Side-chain preferences of a nanobody modelled against a STAS domain protein

The target is a STAS domain-containing protein from Conchiformibius.

Target sequence: MHTGIREGCLYVNGTATAHTVTASAYRQFVEQCARSEVHSVDFSGLQRADSVCIGLLLAALRRPQGAPALRGLPESARELAKLYEIQDFFQEQTSF

Starting nanobody, numbered sequentially rather than by an antibody scheme: EVQLVESGGGLVQAGGSLRLSCVASGIDLSKSLLAWYRQPPGNERDWVATIIKKLILYADSVKGRFTVSRDNAKNTLYLQMNSLEPEDTATYYCWDNRNRIWGQGTLVTVSS

In silico complex, binder last:
């Protein structure tokens, strides 16, 4: 898993699985997400994600200054959020 | 009125245990993302644990020693702290994502 900040957006790329979200990768994500210039987190660069991605989303939501905008959530993460009945905390705009 | 009130802090010897409570008023805790934070003297607030629905997550520094639970009937969040270390010395806060509010905090001091 790779992360980088560009123009106030934290980009998450690669894979977000139990194997790839190491302790150091998780700490880096949490630190970057907490920065005052970060207003959004974009997950659209993830090729694969499992339940560990829920941990990243919850770290963003617990940010005391307020959750950043969450974009490009993987389908697997959205389905797990529904299973856990927490999808309302990850509301994205839907097209009608 | 929306309010969170922490209690159960105090002075304890290293290796000891404490149970903190966070009682909510005007908030349905069963529908909230709740977190415990702690602020060591002279430092920033650090995340300790989160509970949302059935999911519970802990900071690595407290895993295996701290346990979060929620009593929905009493509208109360708990933090059971075991095997306390001097580094656990801090003011402990509960936080509610939905209303973006903190409690007043409860001080835990762990002596060696």
């Amino acid at each position: 898993m790779h992360t980088g900040i560009r123009e106030g957006c934290l980009y998450v790329n690669g894979t977000a699985t139990a194997h790839t979200v190491t302790a150091s990768a998780y700490r880096q994500f949490v630190e970057q997400c907490a920065r005052s210039e970060v207003h959004s987190v974009d997950f659209s660069g993830l090729q694969r994600a499992d339940s560990v991605c829920i941990g990243l989303l919850l770290a963003a939501l617990r940010r005391p200054q307020g959750a950043p905008a969450l974009r490009g959530l993987p389908e697997s993460a959205r389905e797990l959020a529904k299973l856990y009945e927490i999808q309302d905390f990850f509301q994205e705009q839907t097209s009608f | 009125e929306v309010q969170l009130v922490e209690s159960g802090g105090g002075l304890v010897q290293a290796g000891g245990s404490l149970r903190l409570s966070c009682v909510a008023s005007g908030i349905d805790l069963s529908k909230s993302l709740l977190a415990w934070y702690r602020q060591p003297p002279g430092n920033e607030r650090d995340w300790v644990a989160t509970i949302i629905k059935k999911l519970i997550l802990y900071a690595d520094s407290v895993k295996g020693r701290f346990t979060v639970s929620r009593d929905n009937a009493k509208n109360t969040l708990y933090l059971q702290m075991n095997s306390l270390e001097p580094e656990d010395t801090a003011t402990y806060y509960c936080w509610d994502n939905r209303n973006r509010i903190w409690g007043q905090g409860t001080l835990v001091t762990v002596s060696s």

All structures and binding effects described here are computed predictions, and none comes from experimental measurement.

With the first mutation, p.Asn97Gln in CDR3, the binder is predicted to bind the target more tightly. Asn97 hydrogen-bonds to the backbone of target Leu61, whereas the longer glutamine only grazes target Leu61, Phe89 and Gln93. The contacts do not explain the gain, but the variant becomes the current lead.

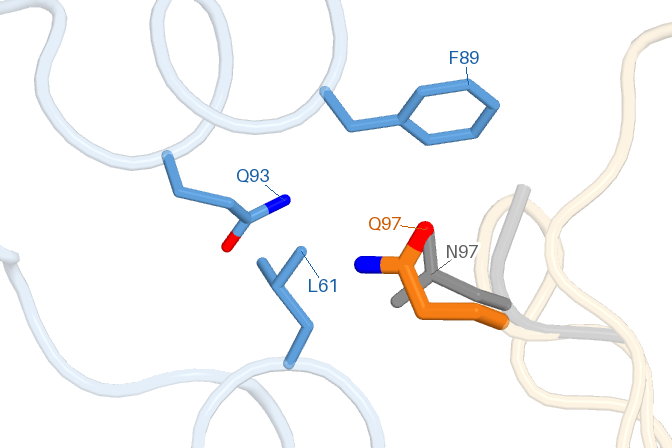
The p.Asn97Gln site beside target Leu61, Phe89 and Gln93, with the old side chain gray, the new one orange and target residues blue. Throughout, dashed lines are the polar contacts of just the one model drawn; only those that persist from model to model count as bonds in the text.

The CDR2 pair p.Ile52Val/p.Leu55Ile is computed to be favorable for binding. Val52 keeps the isoleucine's contacts with target Leu58, Ile86 and Phe89. Leu55 lies only against target Tyr84, while Ile55 also reaches Leu58 and Ile86. Fuller coverage of this hydrophobic helical surface may account for the gain, although the mutations are not tested separately. Both are carried forward.

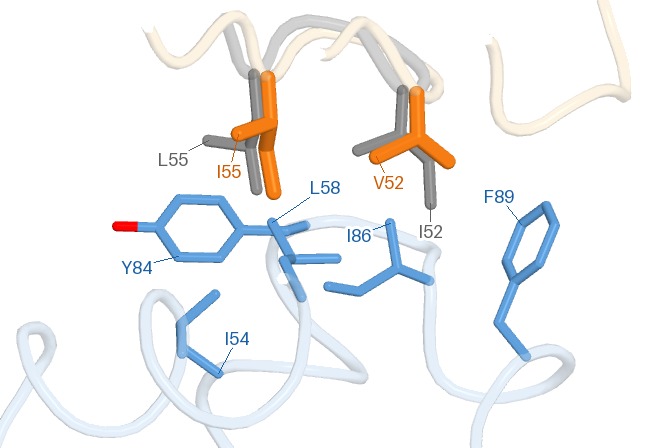
The p.Ile52Val/p.Leu55Ile sites with target Ile54, Leu58, Tyr84, Ile86 and Phe89.

The next step gives the CDR3 variant p.Arg100Tyr, which is predicted to bind far worse. In the current lead, Arg100 hydrogen-bonds to the backbone of Gln65 in a target loop. The tyrosine variant cannot be placed reliably, so its contacts are unknown; a rigid ring may be a poor substitute for a long, flexible donor. Arg100 stays.

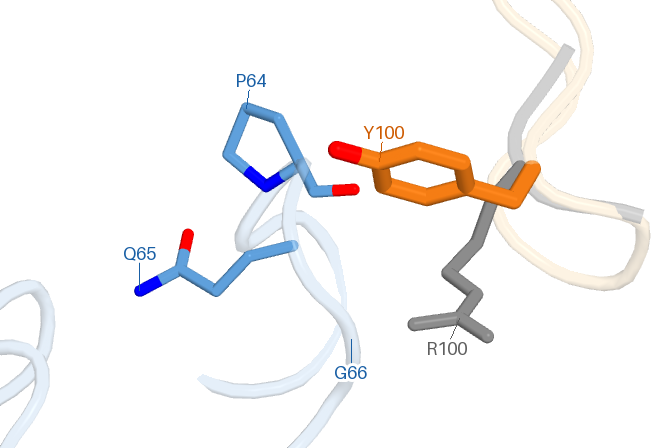
The p.Arg100Tyr variant laid onto the earlier pose, near target Pro64, Gln65 and Gly66.

In the model, the CDR2 variant p.Lys53Arg engages the target about as strongly as the current lead does. Lys53 rests against target Ile86. Arginine keeps that contact, leans on target Glu85 and hydrogen-bonds to its backbone, yet these additions bring no clear benefit. Either long, positive side chain seems acceptable here, and lysine is retained.

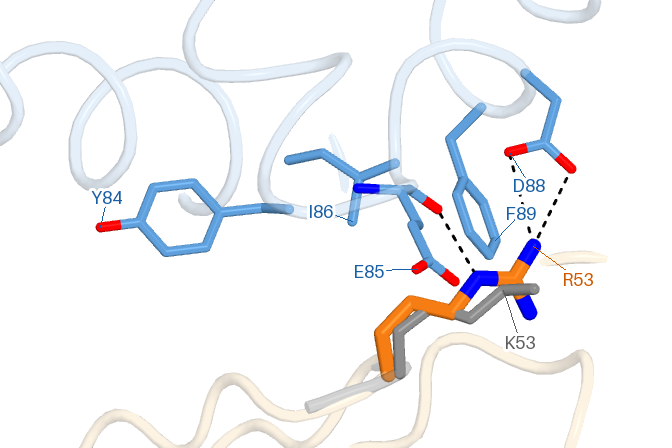
The p.Lys53Arg site with target Tyr84, Glu85, Ile86, Asp88 and Phe89.

The CDR1 mutation p.Leu33Phe seems to leave predicted affinity intact. Leu33 contacts target Leu61 and Phe89, and the larger phenylalanine extends to Leu58 and Arg62 as well. The ring evidently fits this largely nonpolar patch, but broader contact alone yields no advantage, and the mutation is not adopted at this step.

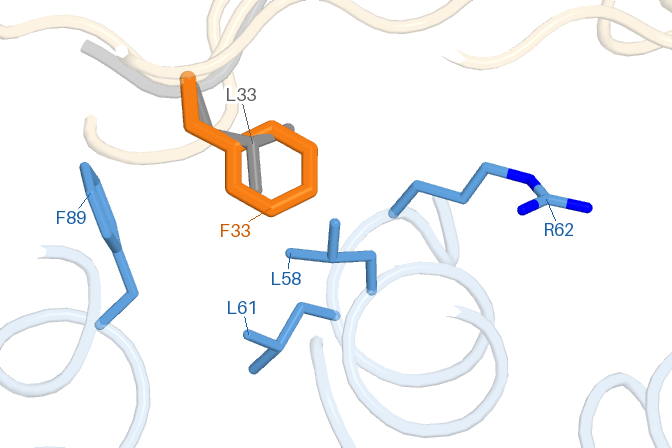
The p.Leu33Phe site with target Leu58, Leu61, Arg62 and Phe89.

Predicted engagement of the target by the p.Ile55Leu/p.Gln97Asn variant wanes. Both mutations restore starting residues. Leu55 keeps target Tyr84 but loses Leu58 and Ile86, while Asn97 trades glutamine's glancing contacts for the original hydrogen bond to the target Leu61 backbone. Binder Arg100 also gains contact with target Gly66. The decline agrees with the first two steps but cannot be assigned to either reversion, and the current lead stands.

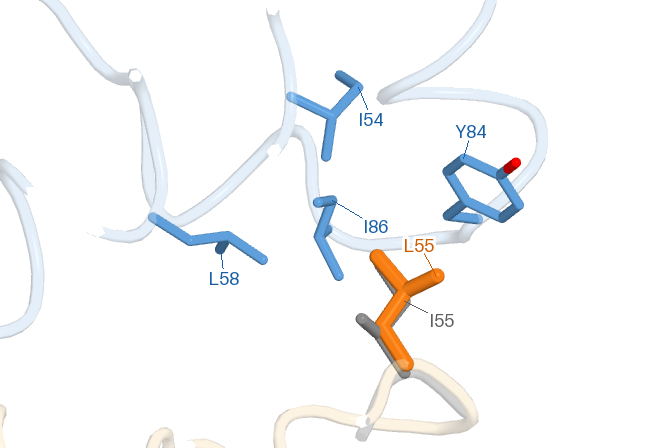
The p.Ile55Leu site with target Ile54, Leu58, Tyr84 and Ile86.

With p.Arg100Asn, the binder is expected to bind less tightly. The hydrogen bond to the backbone of target Gln65 disappears, and Asn100 merely brushes target Pro64. Asparagine can donate hydrogen bonds but is probably too short to make this one, so it is set aside.

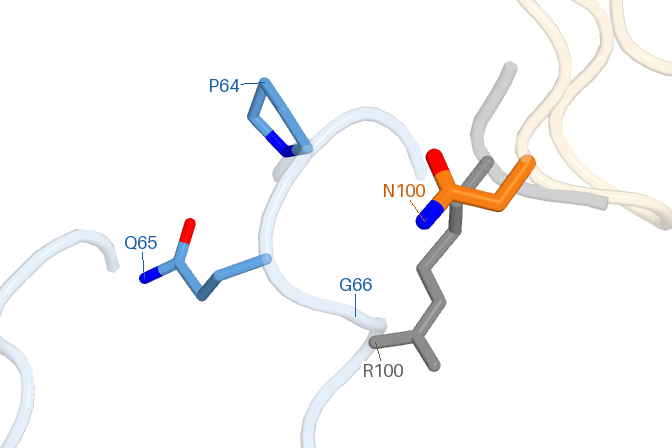
The p.Arg100Asn site with target Pro64, Gln65 and Gly66.

The mutation p.Arg100His is computed to be unfavorable for binding. Histidine also misses the target Gln65 backbone and only skims Pro64 and Gly66. Tyrosine, asparagine and histidine all lack arginine's reach and full positive charge, either of which could matter at this loop. The current lead keeps Arg100.

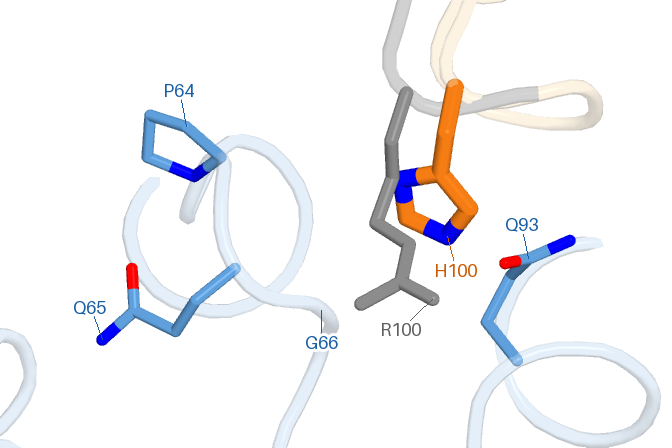
The p.Arg100His site with target Pro64, Gln65, Gly66 and Gln93.

The triple variant p.Asp28Ile/p.Leu33Phe/p.Leu57Glu is predicted to bind better. Position 28 in CDR1 makes no stable target contact before or after. Phe33 again adds target Leu58 and Arg62, and Glu57 in CDR2 lies against target Leu58 as the leucine did. Elsewhere, binder Lys53 shifts from target Ile86 to a salt bridge with Glu85, and binder Val52 loses target Leu58. The new charge pair may contribute, but no single mutation can be credited, particularly as Phe33 alone is neutral. All three enter the current lead.

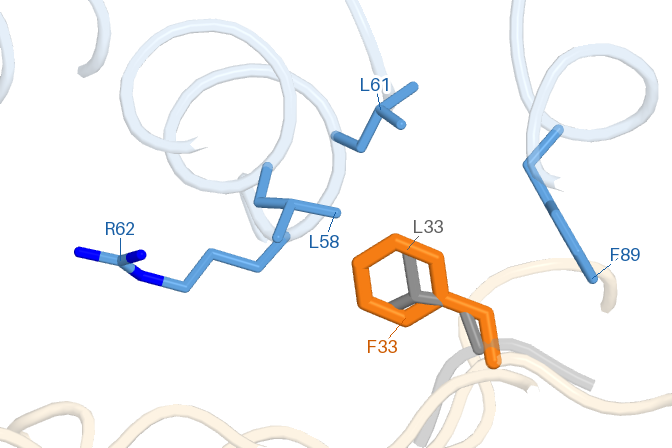
The p.Leu33Phe site of the triple variant, with target Leu58, Leu61, Arg62 and Phe89.

The CDR3 variant p.Arg98Lys engages the target, by prediction, about as strongly as the current lead does. Arg98 has only marginal contact with target Asp88 and Phe89, and lysine makes none that persists. A charge-preserving exchange at the rim plausibly costs little, and Arg98 remains.

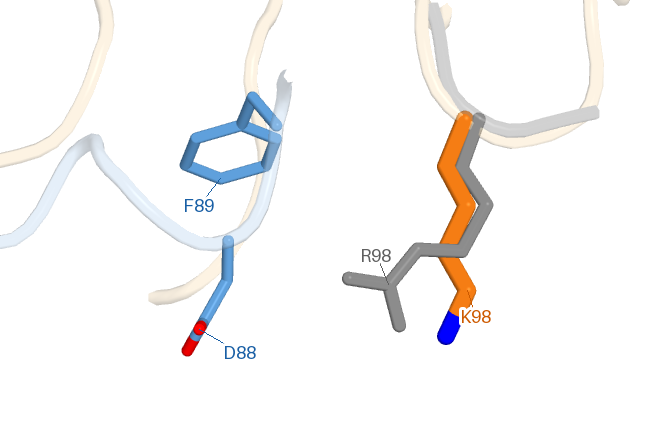
The p.Arg98Lys site with target Asp88 and Phe89.

The pair p.Lys53Asn/p.Gln97Trp seems to diminish predicted affinity sharply. Asn53 preserves lysine's hydrogen bond to the target Glu85 backbone but loses the salt bridge and packing. Gln97, which in the current lead hydrogen-bonds to the target Phe89 backbone, gives way to a tryptophan that bonds to the Leu61 backbone and presses against Leu61 and Phe89. Binder Arg100 gains a bond to the target Arg63 backbone, but binder Tyr37 and Trp95 both lose target Pro64, and Trp95 also loses Arg63. The missing charge, displacement by the bulky indole, or both may be responsible. Neither mutation is kept.

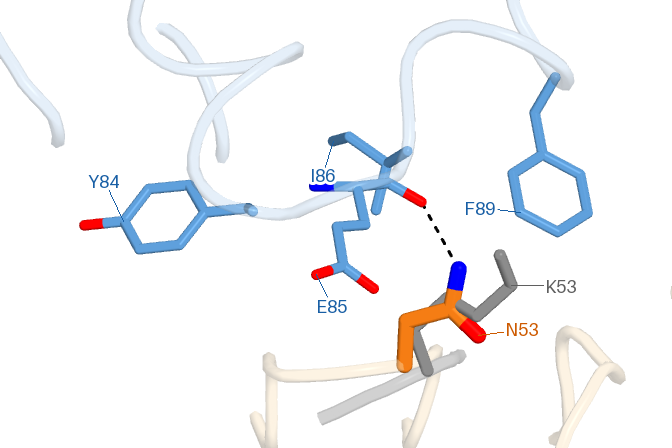
The p.Lys53Asn site with target Tyr84, Glu85, Ile86 and Phe89.

Modelled engagement by the p.Ser32Phe/p.Glu57Tyr variant falls steeply. Ser32 in CDR1 grazes target Phe89, whereas Phe32 has no lasting contact. Tyr57 touches target Phe89 in addition to Leu58, but the binder now sits in a different pose. The original arrangement may not accommodate one or both rings, and the variant is dropped.

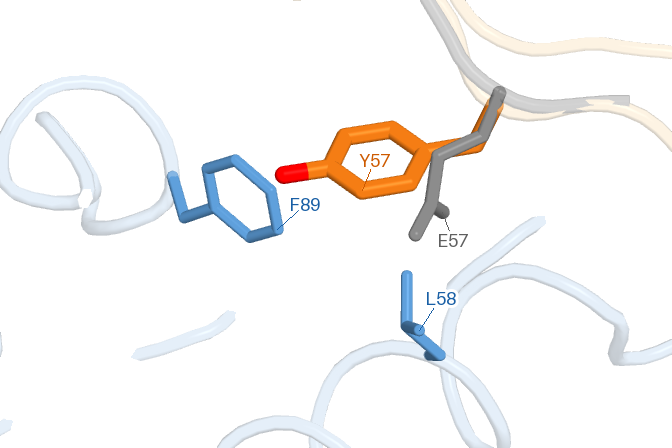
The p.Glu57Tyr site with target Leu58 and Phe89, the old binder laid onto the new pose.

With p.Phe33Gln/p.Lys53Tyr, the binder is predicted to bind much less tightly. No dependable complex emerges, so only the former contacts can guide interpretation. Glutamine puts a polar amide where Phe33 covers target Leu58, Leu61, Arg62 and Phe89, and tyrosine cannot form a salt bridge with target Glu85. Either could be costly, and the current lead is unchanged.

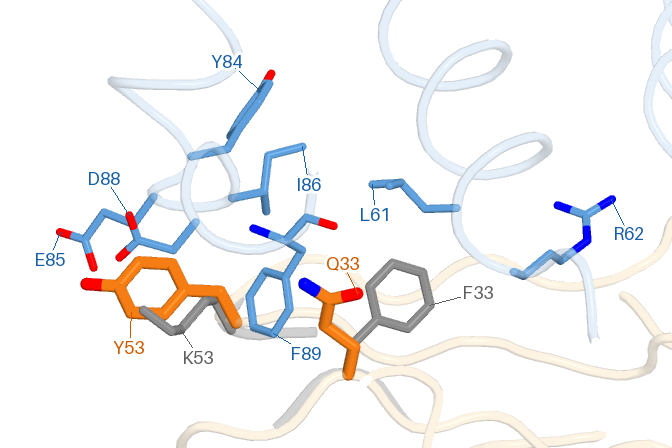
The p.Phe33Gln/p.Lys53Tyr variant laid onto the earlier pose, with target Leu61, Arg62, Tyr84, Glu85, Ile86, Asp88 and Phe89.

The pair p.Ile55Leu/p.Glu57Gln is computed to be neutral for binding. Ile55 now contacts target Leu58 and Tyr84; leucine keeps both and adds Ile86, so its narrower reach in earlier designs appears to depend on context. Gln57 stays against target Leu58 and gains hydrogen bonds to Arg62 and the Gly55 backbone. The glutamate's charge thus seems dispensable, at least in this combination, but the pair is not adopted.

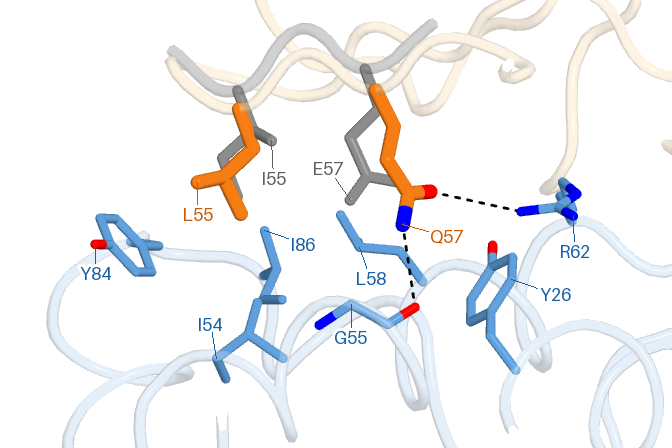
The p.Ile55Leu/p.Glu57Gln sites with target Tyr26, Ile54, Gly55, Leu58, Arg62, Tyr84 and Ile86.

The CDR3 variant p.Trp95Gln is predicted to bind far worse. Trp95 lies across target Arg62, Arg63 and Pro64, where glutamine makes no sustained contact. The losses spread: binder Phe33 leaves target Arg62, and framework Tyr37 loses both Pro64 and its hydrogen bond to the Arg62 backbone. New contacts of binder Val52, Lys53 and Arg98 with target Leu58, Ile86 and Phe89, respectively, do not compensate. The broad indole, well suited to proline and the aliphatic stems of arginines, probably anchors this side of the interface. Trp95 is retained.

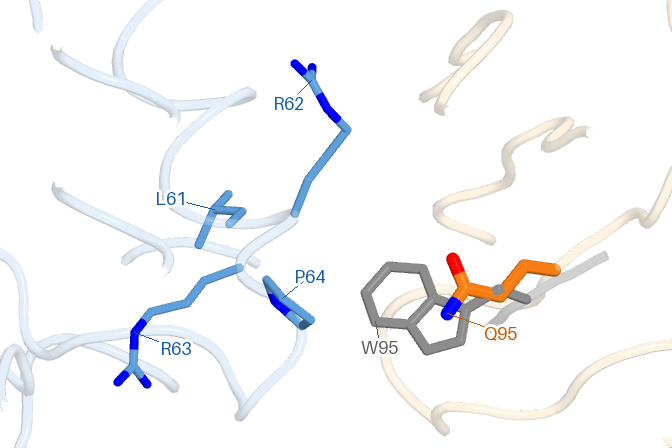
The p.Trp95Gln site with target Leu61, Arg62, Arg63 and Pro64.

The p.Ile55Met variant is modelled to engage the target about as strongly as the current lead does. Methionine maintains the contacts with target Leu58 and Tyr84 and adds Ile86. This surface seems to accept several medium-sized hydrophobic side chains, and Ile55 stays.

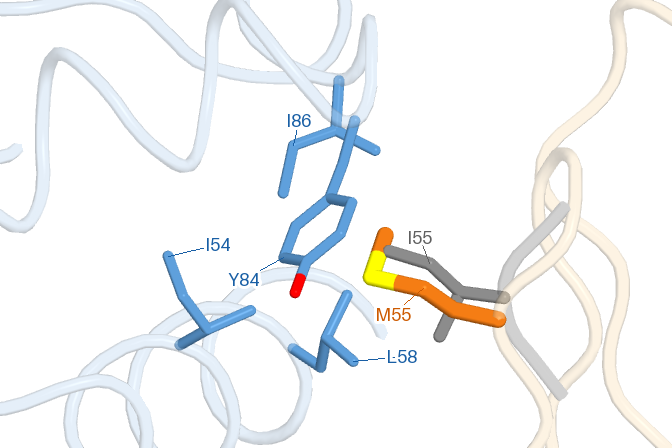
The p.Ile55Met site with target Ile54, Leu58, Tyr84 and Ile86.

The CDR1 pair p.Lys31Tyr/p.Phe33Asp seems to reduce predicted affinity greatly. The variant has no trustworthy placement on the target. Lys31 only skims target Phe89 in the current lead, whereas Phe33 covers the nonpolar patch, where burying a carboxylate would be expensive. Asp33 is therefore the likelier cause, though it is not isolated, and both mutations are discarded.

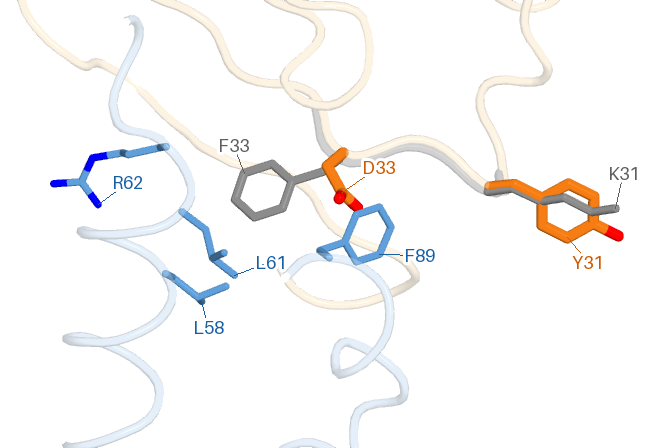
The p.Lys31Tyr/p.Phe33Asp variant laid onto the earlier pose, with target Leu58, Leu61, Arg62 and Phe89.

Computed engagement by the p.Phe33Leu/p.Lys53Arg/p.Gln97Arg variant weakens greatly. Leu33 gives up target Leu58 and Arg62. Arg53 keeps the bond to the target Glu85 backbone and contacts Ile86 and Phe89, but lacks the salt bridge. Arg97 exchanges the bond to the target Phe89 backbone for one to Leu61, rests on that residue and pairs with target Glu92, while binder Val52 regains target Leu58. The exchanges at 33 and 53 are each neutral in an earlier design, which casts suspicion on Arg97 or on the combination. The current lead stands.

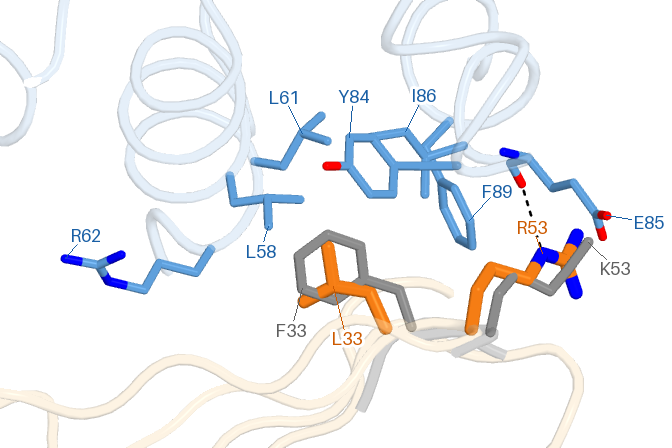
The p.Phe33Leu and p.Lys53Arg sites with target Leu58, Leu61, Arg62, Tyr84, Glu85, Ile86 and Phe89.

With p.Ser32Arg/p.Phe33Trp, the binder is expected to bind far less tightly. Its position on the target is too uncertain to assign contacts. Tryptophan may overfill the space that Phe33 occupies, or arginine may be too large to replace Ser32 beside target Phe89. Neither is carried forward.

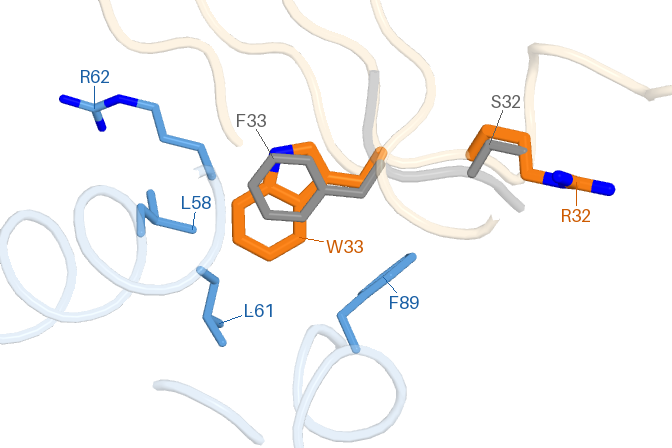
The p.Ser32Arg/p.Phe33Trp variant laid onto the earlier pose, with target Leu58, Leu61, Arg62 and Phe89.

The best design overall is that of the ninth step, p.Asp28Ile/p.Leu33Phe/p.Ile52Val/p.Leu55Ile/p.Leu57Glu/p.Asn97Gln. It is predicted to bind far better than the starting nanobody, and its interface is modelled with confidence.

Final sequence: EVQLVESGGGLVQAGGSLRLSCVASGIILSKSFLAWYRQPPGNERDWVATIVKKIIEYADSVKGRFTVSRDNAKNTLYLQMNSLEPEDTATYYCWDQRNRIWGQGTLVTVSS

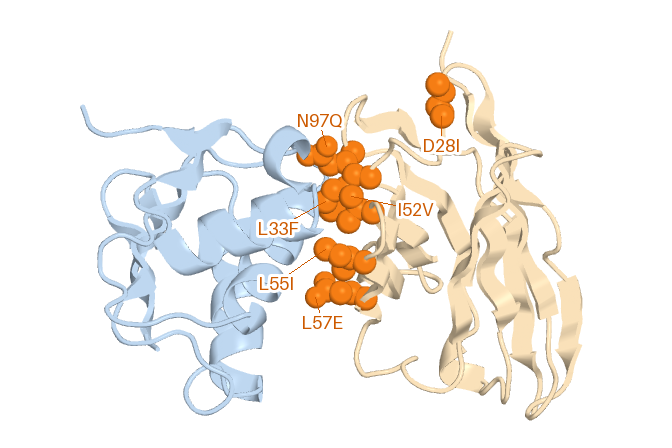
The final complex, with the target pale blue, the binder pale orange and side chains that differ from the start as orange spheres.

The predictions favor hydrophobic coverage of the target's helical residues Leu58, Leu61, Tyr84, Ile86 and Phe89. The binder supplies it with phenylalanine at 33, valine at 52 and a medium-sized nonpolar residue at 55, while glutamate or glutamine at 57 can lie against target Leu58. The target stretch from Arg62 to Pro64 favors aromatic partners, with Trp95 the clearest requirement; framework Tyr37, Trp47 and Trp102 also sit there but are never varied. Around this core, the favored polar residues are Lys53 for target Glu85, Gln97 for the target Phe89 backbone and Arg100 for the target Gln65 backbone.

The predictions argue against replacing Trp95 with a smaller polar residue or Arg100 with a shorter or aromatic one. Less certainly, because the evidence comes from combined mutations, they disfavor polar residues or tryptophan at 33, loss of the positive charge at 53, and bulky residues at 31, 32, 57 or 97. Added contacts alone often bring no predicted gain, so the favored design preserves its hold on both the target's helices and the adjoining loop.